The target was a carrier domain-containing protein. The site considered here was a largely hydrophobic surface formed by a helix and neighbouring loops.

Target sequence: MTALDMIREDLRTLLHDKGAQTGEINADTPLLNGPYDIDSLDLATLVVTLEEKTGLTPFANGFVLFHTAGELAALFGG

The binder was a nanobody (VHH) of 114 residues, starting from this sequence: DVQLQESGGGLVQAGGSLRLSCAASGSILRSFVVGWWRQAPGKEREFVARIDFYRYTDLADSVKGRFTISIDSAENTLALQMNRLKPEDTAVYYCFAWRGRDYWGQGTQVTVSS

The two are predicted to dock like this:
Amino acid sequence: MTALDMIREDLRTLLHDKGAQTGEINADTPLLNGPYDIDSLDLATLVVTLEEKTGLTPFANGFVLFHTAGELAALFGG
Amino acid sequence: DVQLQESGGGLVQAGGSLRLSCAASGSILRSFVVGWWRQAPGKEREFVARIDFYRYTDLADSVKGRFTISIDSAENTLALQMNRLKPEDTAVYYCFAWRGRDYWGQGTQVTVSS
């Protein structure tokens, strides 16, 4: 299971749990200010979930900018 | 474990200003969310202000335009600048951090007299 696949699954769950619309999520899909109702607190929750699943902590030394699902996936090894 | 310590509270006249500080042990101020909550006597704890890891800020409607939240990375501190204080701002103010679970300070009293 790739990092992008984990992000797709977790975002769809997060959107479903908050009653928001879900849909196609590709590597070039913007996370903030994109097609889905995702705010920065939702992204923080996603990142914690990904850290728990992968054991990787790409933000341990501070914020690293990302815009798309693919960019986030790259921080967790692709 | 992680410790958060507030300072800067006190008694102030309405219209005045206070600056609260929160010092943290370890890396907790690099948490995904840091902020301030307050609790007035007989009321539930309520949200005041937060900064997320994207450095976006959010403030409660009741304090917008009057309060400012900031992080001093060099000092490893979180600050709340409170201007134009009103008696209804009287509360114990708690420093808050989140990285998958909640971390709270012990609180600092702010009292605004008319």

Structures and binding effects alike were evaluated in silico, and none was measured. Residues were numbered sequentially along each chain, without an antibody scheme. Each mutation was made on the best design so far, called the incumbent.

## Round 1: V33I

V33I enlarged the binder's Val33, in CDR1, which had no assignable contacts because the starting design could not be placed reliably. Predicted affinity improved greatly, and the variant became the incumbent. Ile33 only grazed target Leu41, so the added carbon may have acted by settling the surrounding loops.

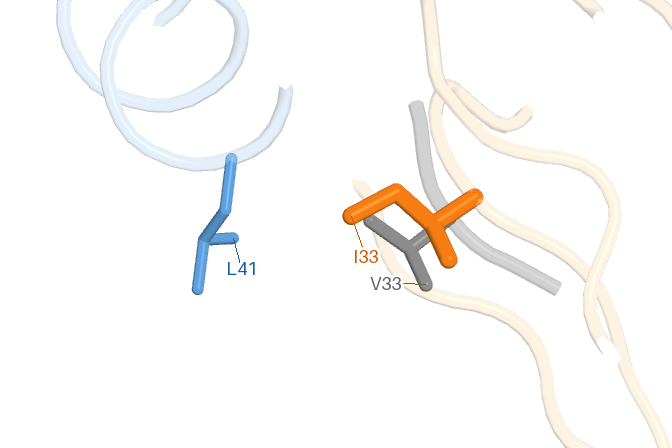
V33I is shown with target Leu41, with the old side chain in gray, the new in orange and the target in blue. These views use one predicted model apiece and draw its polar contacts as dashes; the discussion ignores those that don't recur across predictions.

## Round 2: Y54L

Y54L replaced the binder's Tyr54, in CDR2, which lay against target Leu32, Leu43, Phe63, Leu65 and Phe66 and hydrogen-bonded to the Phe66 backbone. Set against the incumbent, the variant was a weaker predicted binder. Leucine met target Ser40 and kept only Phe63 of the old partners, while neighbouring contacts shifted. It probably lacked both the ring's reach and its hydrogen-bonding hydroxyl.

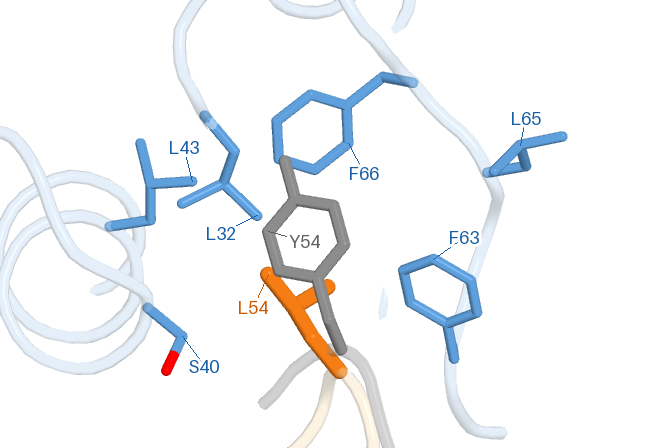
Y54L is shown with target Leu32, Ser40, Leu43, Phe63, Leu65 and Phe66.

## Round 3: F32L

F32L changed the binder's Phe32, a CDR1 residue resting on target Ala44, Val47, Val48 and Phe59. The mutation was predicted to disfavor complex formation. Leucine kept target Ala44 and Val47 but lost Val48 and Phe59. New packing by binder Ile33 and Arg50 apparently could not make up for the missing ring.

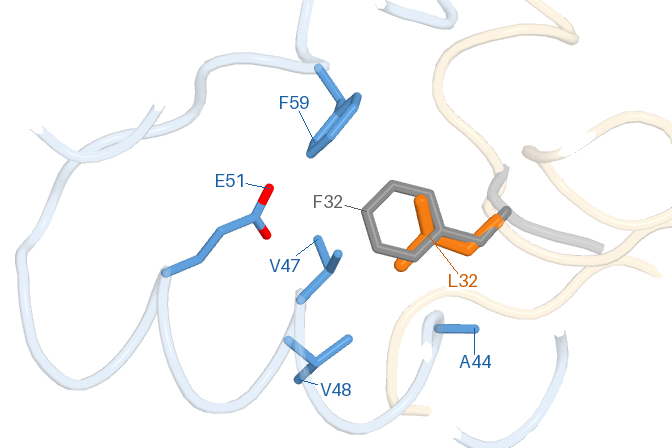
F32L is shown with target Ala44, Val47, Val48, Glu51 and Phe59.

## Round 4: R55V

R55V removed the charge of the binder's Arg55, in CDR2, which brushed target Phe63. The variant's modelled binding underperformed the incumbent's. Valine lightly touched target Leu65, and packing moved toward target Ser40 and Leu41, while binder Phe32 lost target Val48 and binder Phe53 lost target Val47 and Phe59. A peripheral residue thus seemed to influence how the aromatic rings were seated.

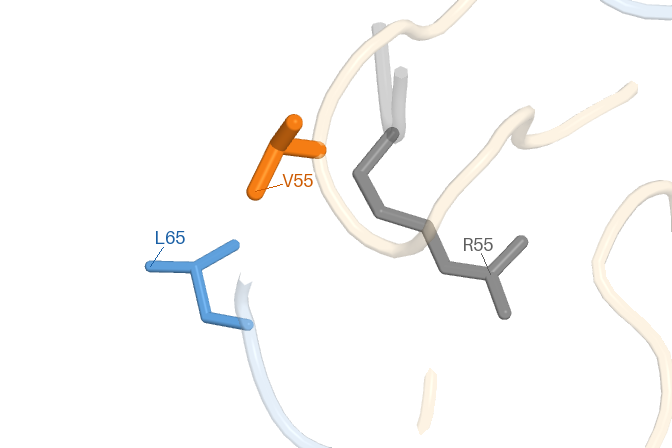
R55V is shown with target Leu65, with the old binder laid onto the new pose.

## Round 5: D52S

D52S shortened the binder's Asp52, a CDR2 residue lying against target Ser40. Predicted affinity fell far below the incumbent's, and no dependable binding geometry remained. The carboxylate may have suited this polar spot or organized CDR2 in a way that a small hydroxyl group could not.

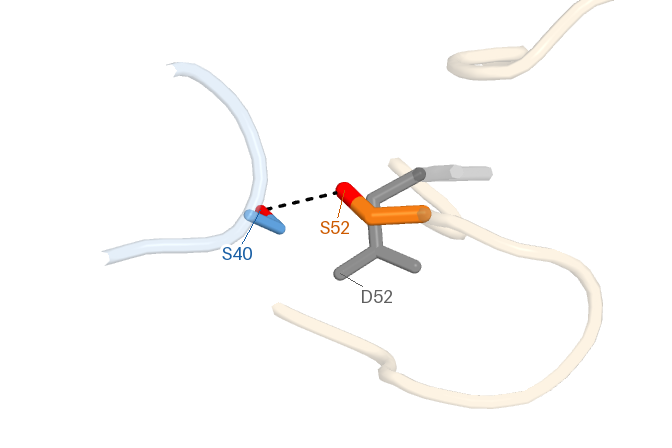
D52S is shown with target Ser40.

## Round 6: F32W

F32W enlarged the binder ring that covered target Ala44, Val47, Val48 and Phe59. Beside the incumbent, the variant was expected to be a far weaker binder. Its position on the target became uncertain. Aromatic character alone seemed insufficient, perhaps because the indole was too bulky to lie along the helix.

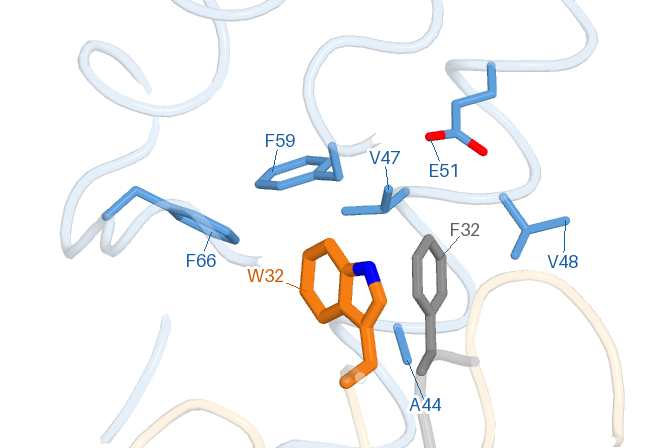
F32W is shown with target Ala44, Val47, Val48, Glu51, Phe59 and Phe66.

## Round 7: R30L

R30L substituted leucine for the binder's Arg30, in CDR1, which leaned on target Ala60. The computation indicated that this strongly disfavored complex formation, and it gave no trustworthy arrangement of the chains. Arginine could offer an aliphatic stem while turning its charge toward water, a combination that leucine presumably could not reproduce.

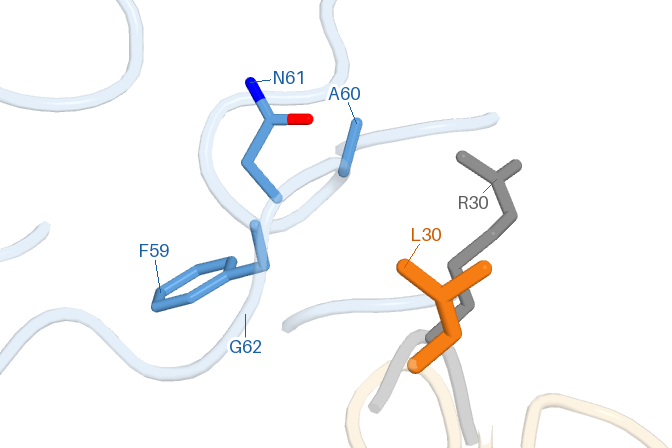
R30L is shown with target Phe59, Ala60, Asn61 and Gly62.

## Round 8: Y54M

Y54M put a flexible chain in place of binder Tyr54, which bridged the target's leucines and phenylalanines and bonded to its Phe66 backbone. Modelled binding fell far short of the incumbent's. Methionine retained target Leu32, Leu43 and Phe66 but lost Phe63, Leu65 and the hydrogen bond, and binder Trp98 left target Val48. As with leucine, hydrophobicity seemed a poor substitute for a phenolic ring.

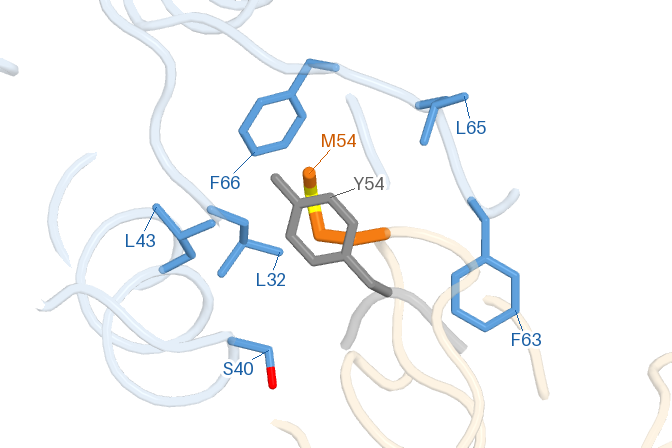
Y54M is shown with target Leu32, Ser40, Leu43, Phe63, Leu65 and Phe66.

## Round 9: L29S

L29S made the binder's Leu29, a CDR1 residue that skimmed target Asn61 and Gly62, small and polar. Computed affinity diminished sharply, and the binder could no longer be placed with confidence. Such faint contacts did not explain the loss; the leucine may instead have supported the shape of CDR1.

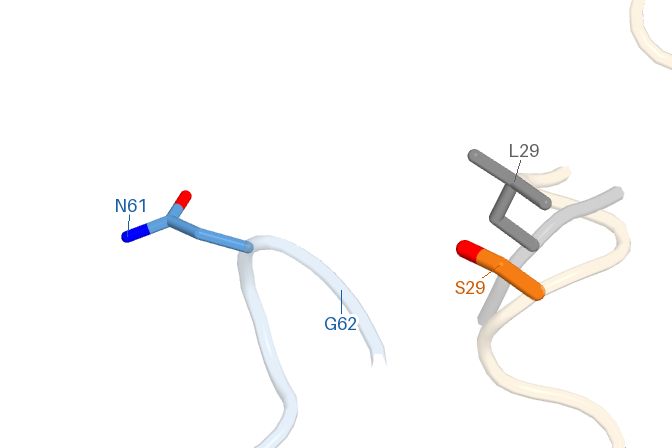
L29S is shown with target Asn61 and Gly62.

## Round 10: D52W

D52W introduced a large ring where binder Asp52 met target Ser40. Compared with the incumbent, this variant was a much weaker predicted binder, with no well-defined orientation. Crowding was plausible, but since serine had also fared badly, loss of the carboxylate offered the simpler explanation.

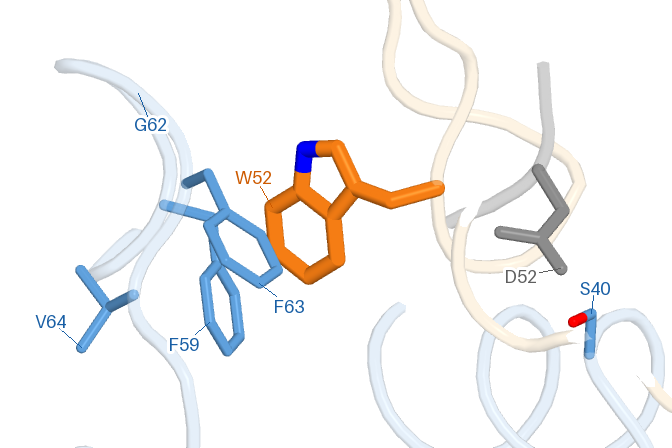
D52W is shown with target Ser40, Phe59, Gly62, Phe63 and Val64.

## Round 11: F32V

F32V placed a short, branched side chain where binder Phe32 spanned target Ala44, Val47, Val48 and Phe59. The mutation was predicted to weigh heavily against complex formation, and no contacts could be assigned reliably. Valine, smaller even than leucine, probably could not reach across this patch.

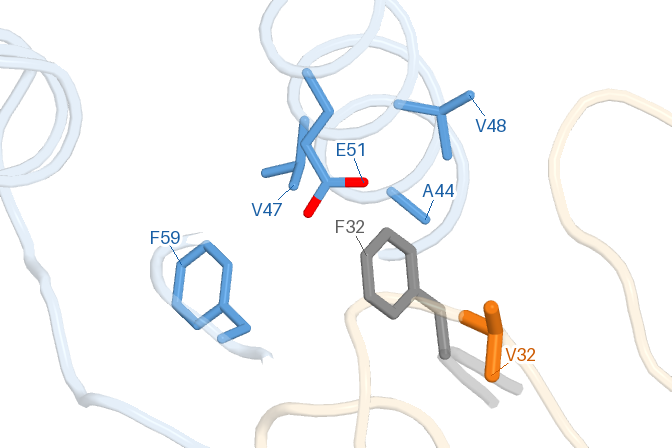
F32V is shown with target Ala44, Val47, Val48, Glu51 and Phe59.

## Round 12: F32P

F32P exchanged the same binder ring, seated between the target's helix and Phe59, for proline. In the prediction, the variant greatly underperformed the incumbent and found no settled binding mode. Proline removed the aromatic surface and may also have distorted the CDR1 backbone.

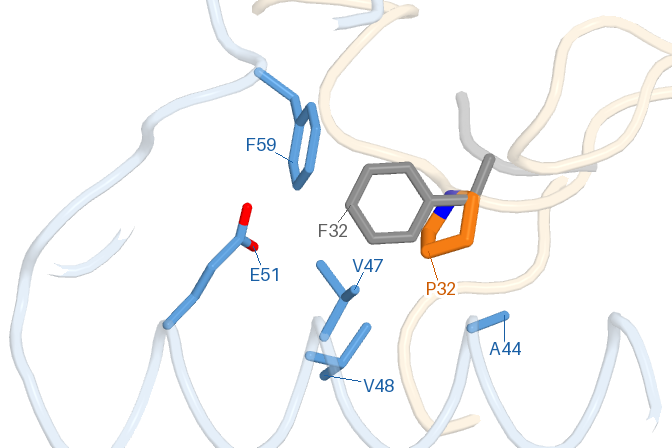
F32P is shown with target Ala44, Val47, Val48, Glu51 and Phe59.

## Round 13: R30N

R30N set a short amide where binder Arg30 rested on target Ala60. Predicted affinity diminished relative to the incumbent. Asparagine scarcely reached Ala60, and binder Tyr54 lost its packing with target Leu65. The penalty was milder than leucine's, suggesting that polarity helped here, although length or charge mattered too.

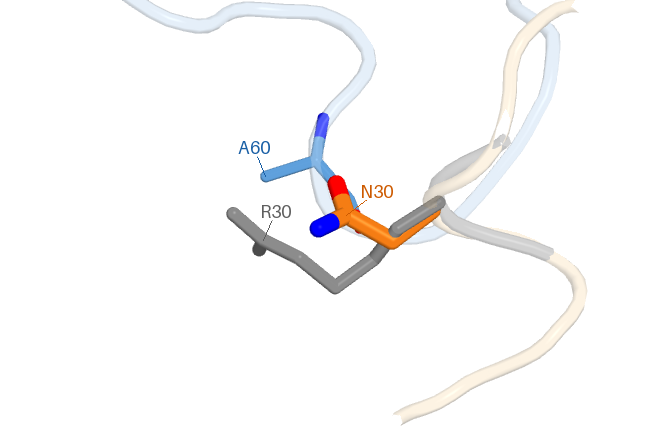
R30N is shown with target Ala60.

## Round 14: S31L

S31L added hydrophobic bulk at the binder's Ser31, a CDR1 residue with no persistent target contact. Set against the incumbent, the variant was a stronger predicted binder, and it was carried forward with V33I. Leu31 made no lasting contact either, so contacts did not explain the gain. An effect on loop conformation was one possibility.

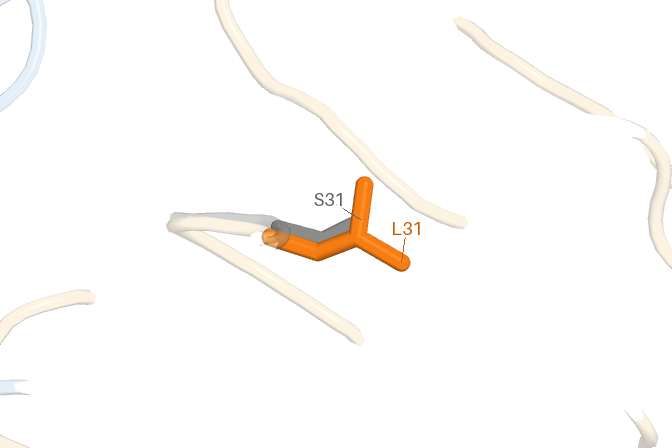
S31L is shown with no target residue close enough to be drawn.

## Round 15: I33D

I33D placed a charge at the binder's Ile33, which lightly touched target Leu41. Relative to the new incumbent, it was predicted to disfavor complex formation strongly. Aspartate held no stable contact with the target. Together with the first round, this suggested a need for nonpolar bulk, possibly to support neighbouring binder residues.

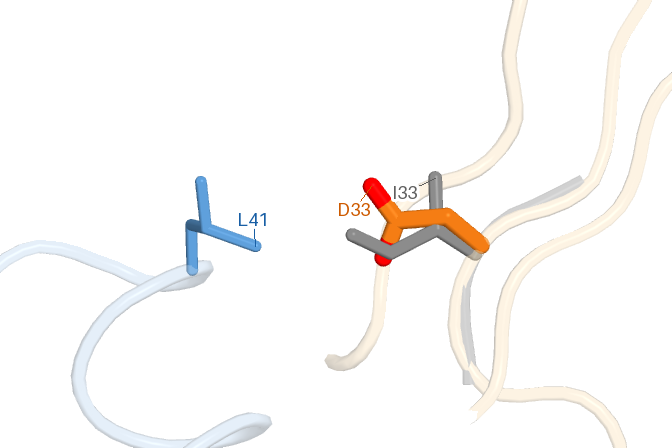
I33D is shown with target Leu41.

## Round 16: D52F

D52F put a phenyl ring in place of the binder carboxylate beside target Ser40. The variant's computed binding trailed the incumbent's by a wide margin, and its placement was unreliable. Small polar and large aromatic replacements had now behaved alike, pointing to a specific role for aspartate.

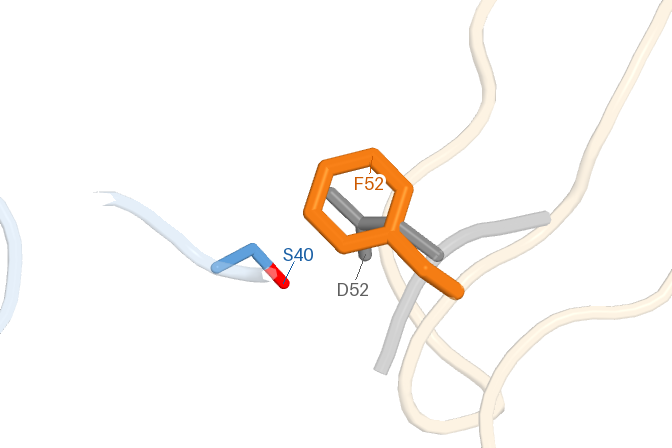
D52F is shown with target Ser40, with the variant laid onto the earlier design's pose.

## Round 17: F53Y

F53Y added a hydroxyl to the binder's Phe53, in CDR2, which nestled among target Leu43, Ala44, Val47, Phe59, Phe63 and Phe66 while its backbone hydrogen-bonded to target Ser40. Predicted affinity dropped steeply, leaving no credible bound geometry. This nonpolar pocket probably offered the hydroxyl neither room nor a partner to replace water.

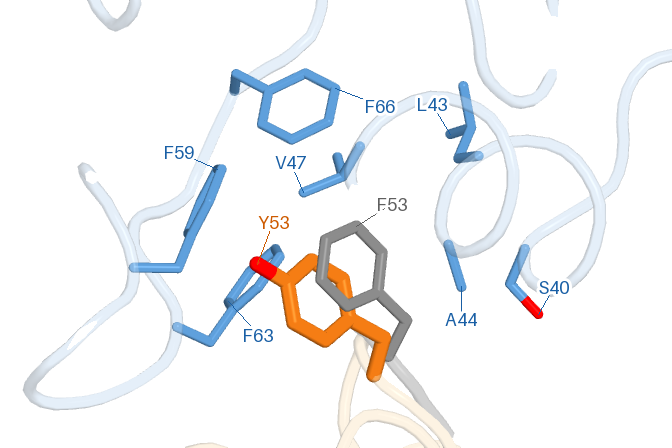
F53Y is shown with target Ser40, Leu43, Ala44, Val47, Phe59, Phe63 and Phe66.

## The resulting design

The best design overall carried V33I and S31L. It had a confidently modelled interface and was predicted to bind far better than the starting nanobody.

Final sequence: DVQLQESGGGLVQAGGSLRLSCAASGSILRLFIVGWWRQAPGKEREFVARIDFYRYTDLADSVKGRFTISIDSAENTLALQMNRLKPEDTAVYYCFAWRGRDYWGQGTQVTVSS

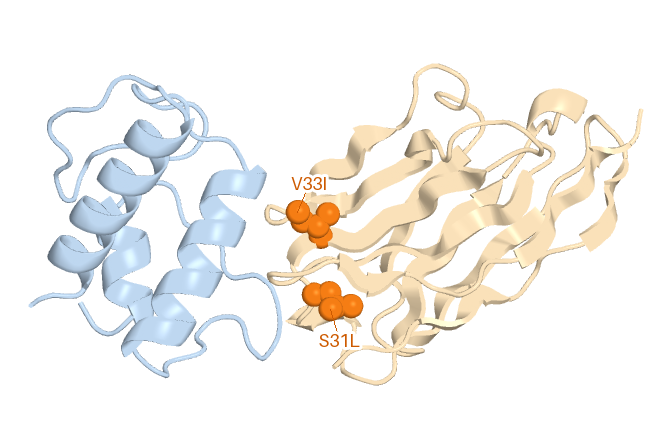
The whole final complex is shown with the target in pale blue, the binder in pale orange and the side chains that differ from the start as orange spheres.

The predictions favored an aromatic core fitted closely to the target's hydrophobic face. Binder Phe32 covered the target's helix and Phe59, binder Phe53 filled the nonpolar pocket, and binder Tyr54 combined broad packing with a hydrogen bond to the target's Phe66 backbone. In CDR3, Trp98 lay on target Leu41, Ala44, Thr45 and Val48, and binder Arg99 formed a salt bridge with target Glu51, although neither CDR3 residue was tested by mutation.

Around that core, the predictions favored binder Asp52 beside target Ser40, the long, charged Arg30 beside target Ala60, and arginine over valine at binder position 55. They also preferred the binder's nonpolar Leu29, Leu31 and Ile33, despite little or no target contact. The changes to avoid were resizing the ring at binder position 32, adding a hydroxyl at 53, exchanging the tyrosine at 54 for an aliphatic chain, giving up the aspartate at 52, and placing small polar or acidic side chains at the nonpolar CDR1 positions.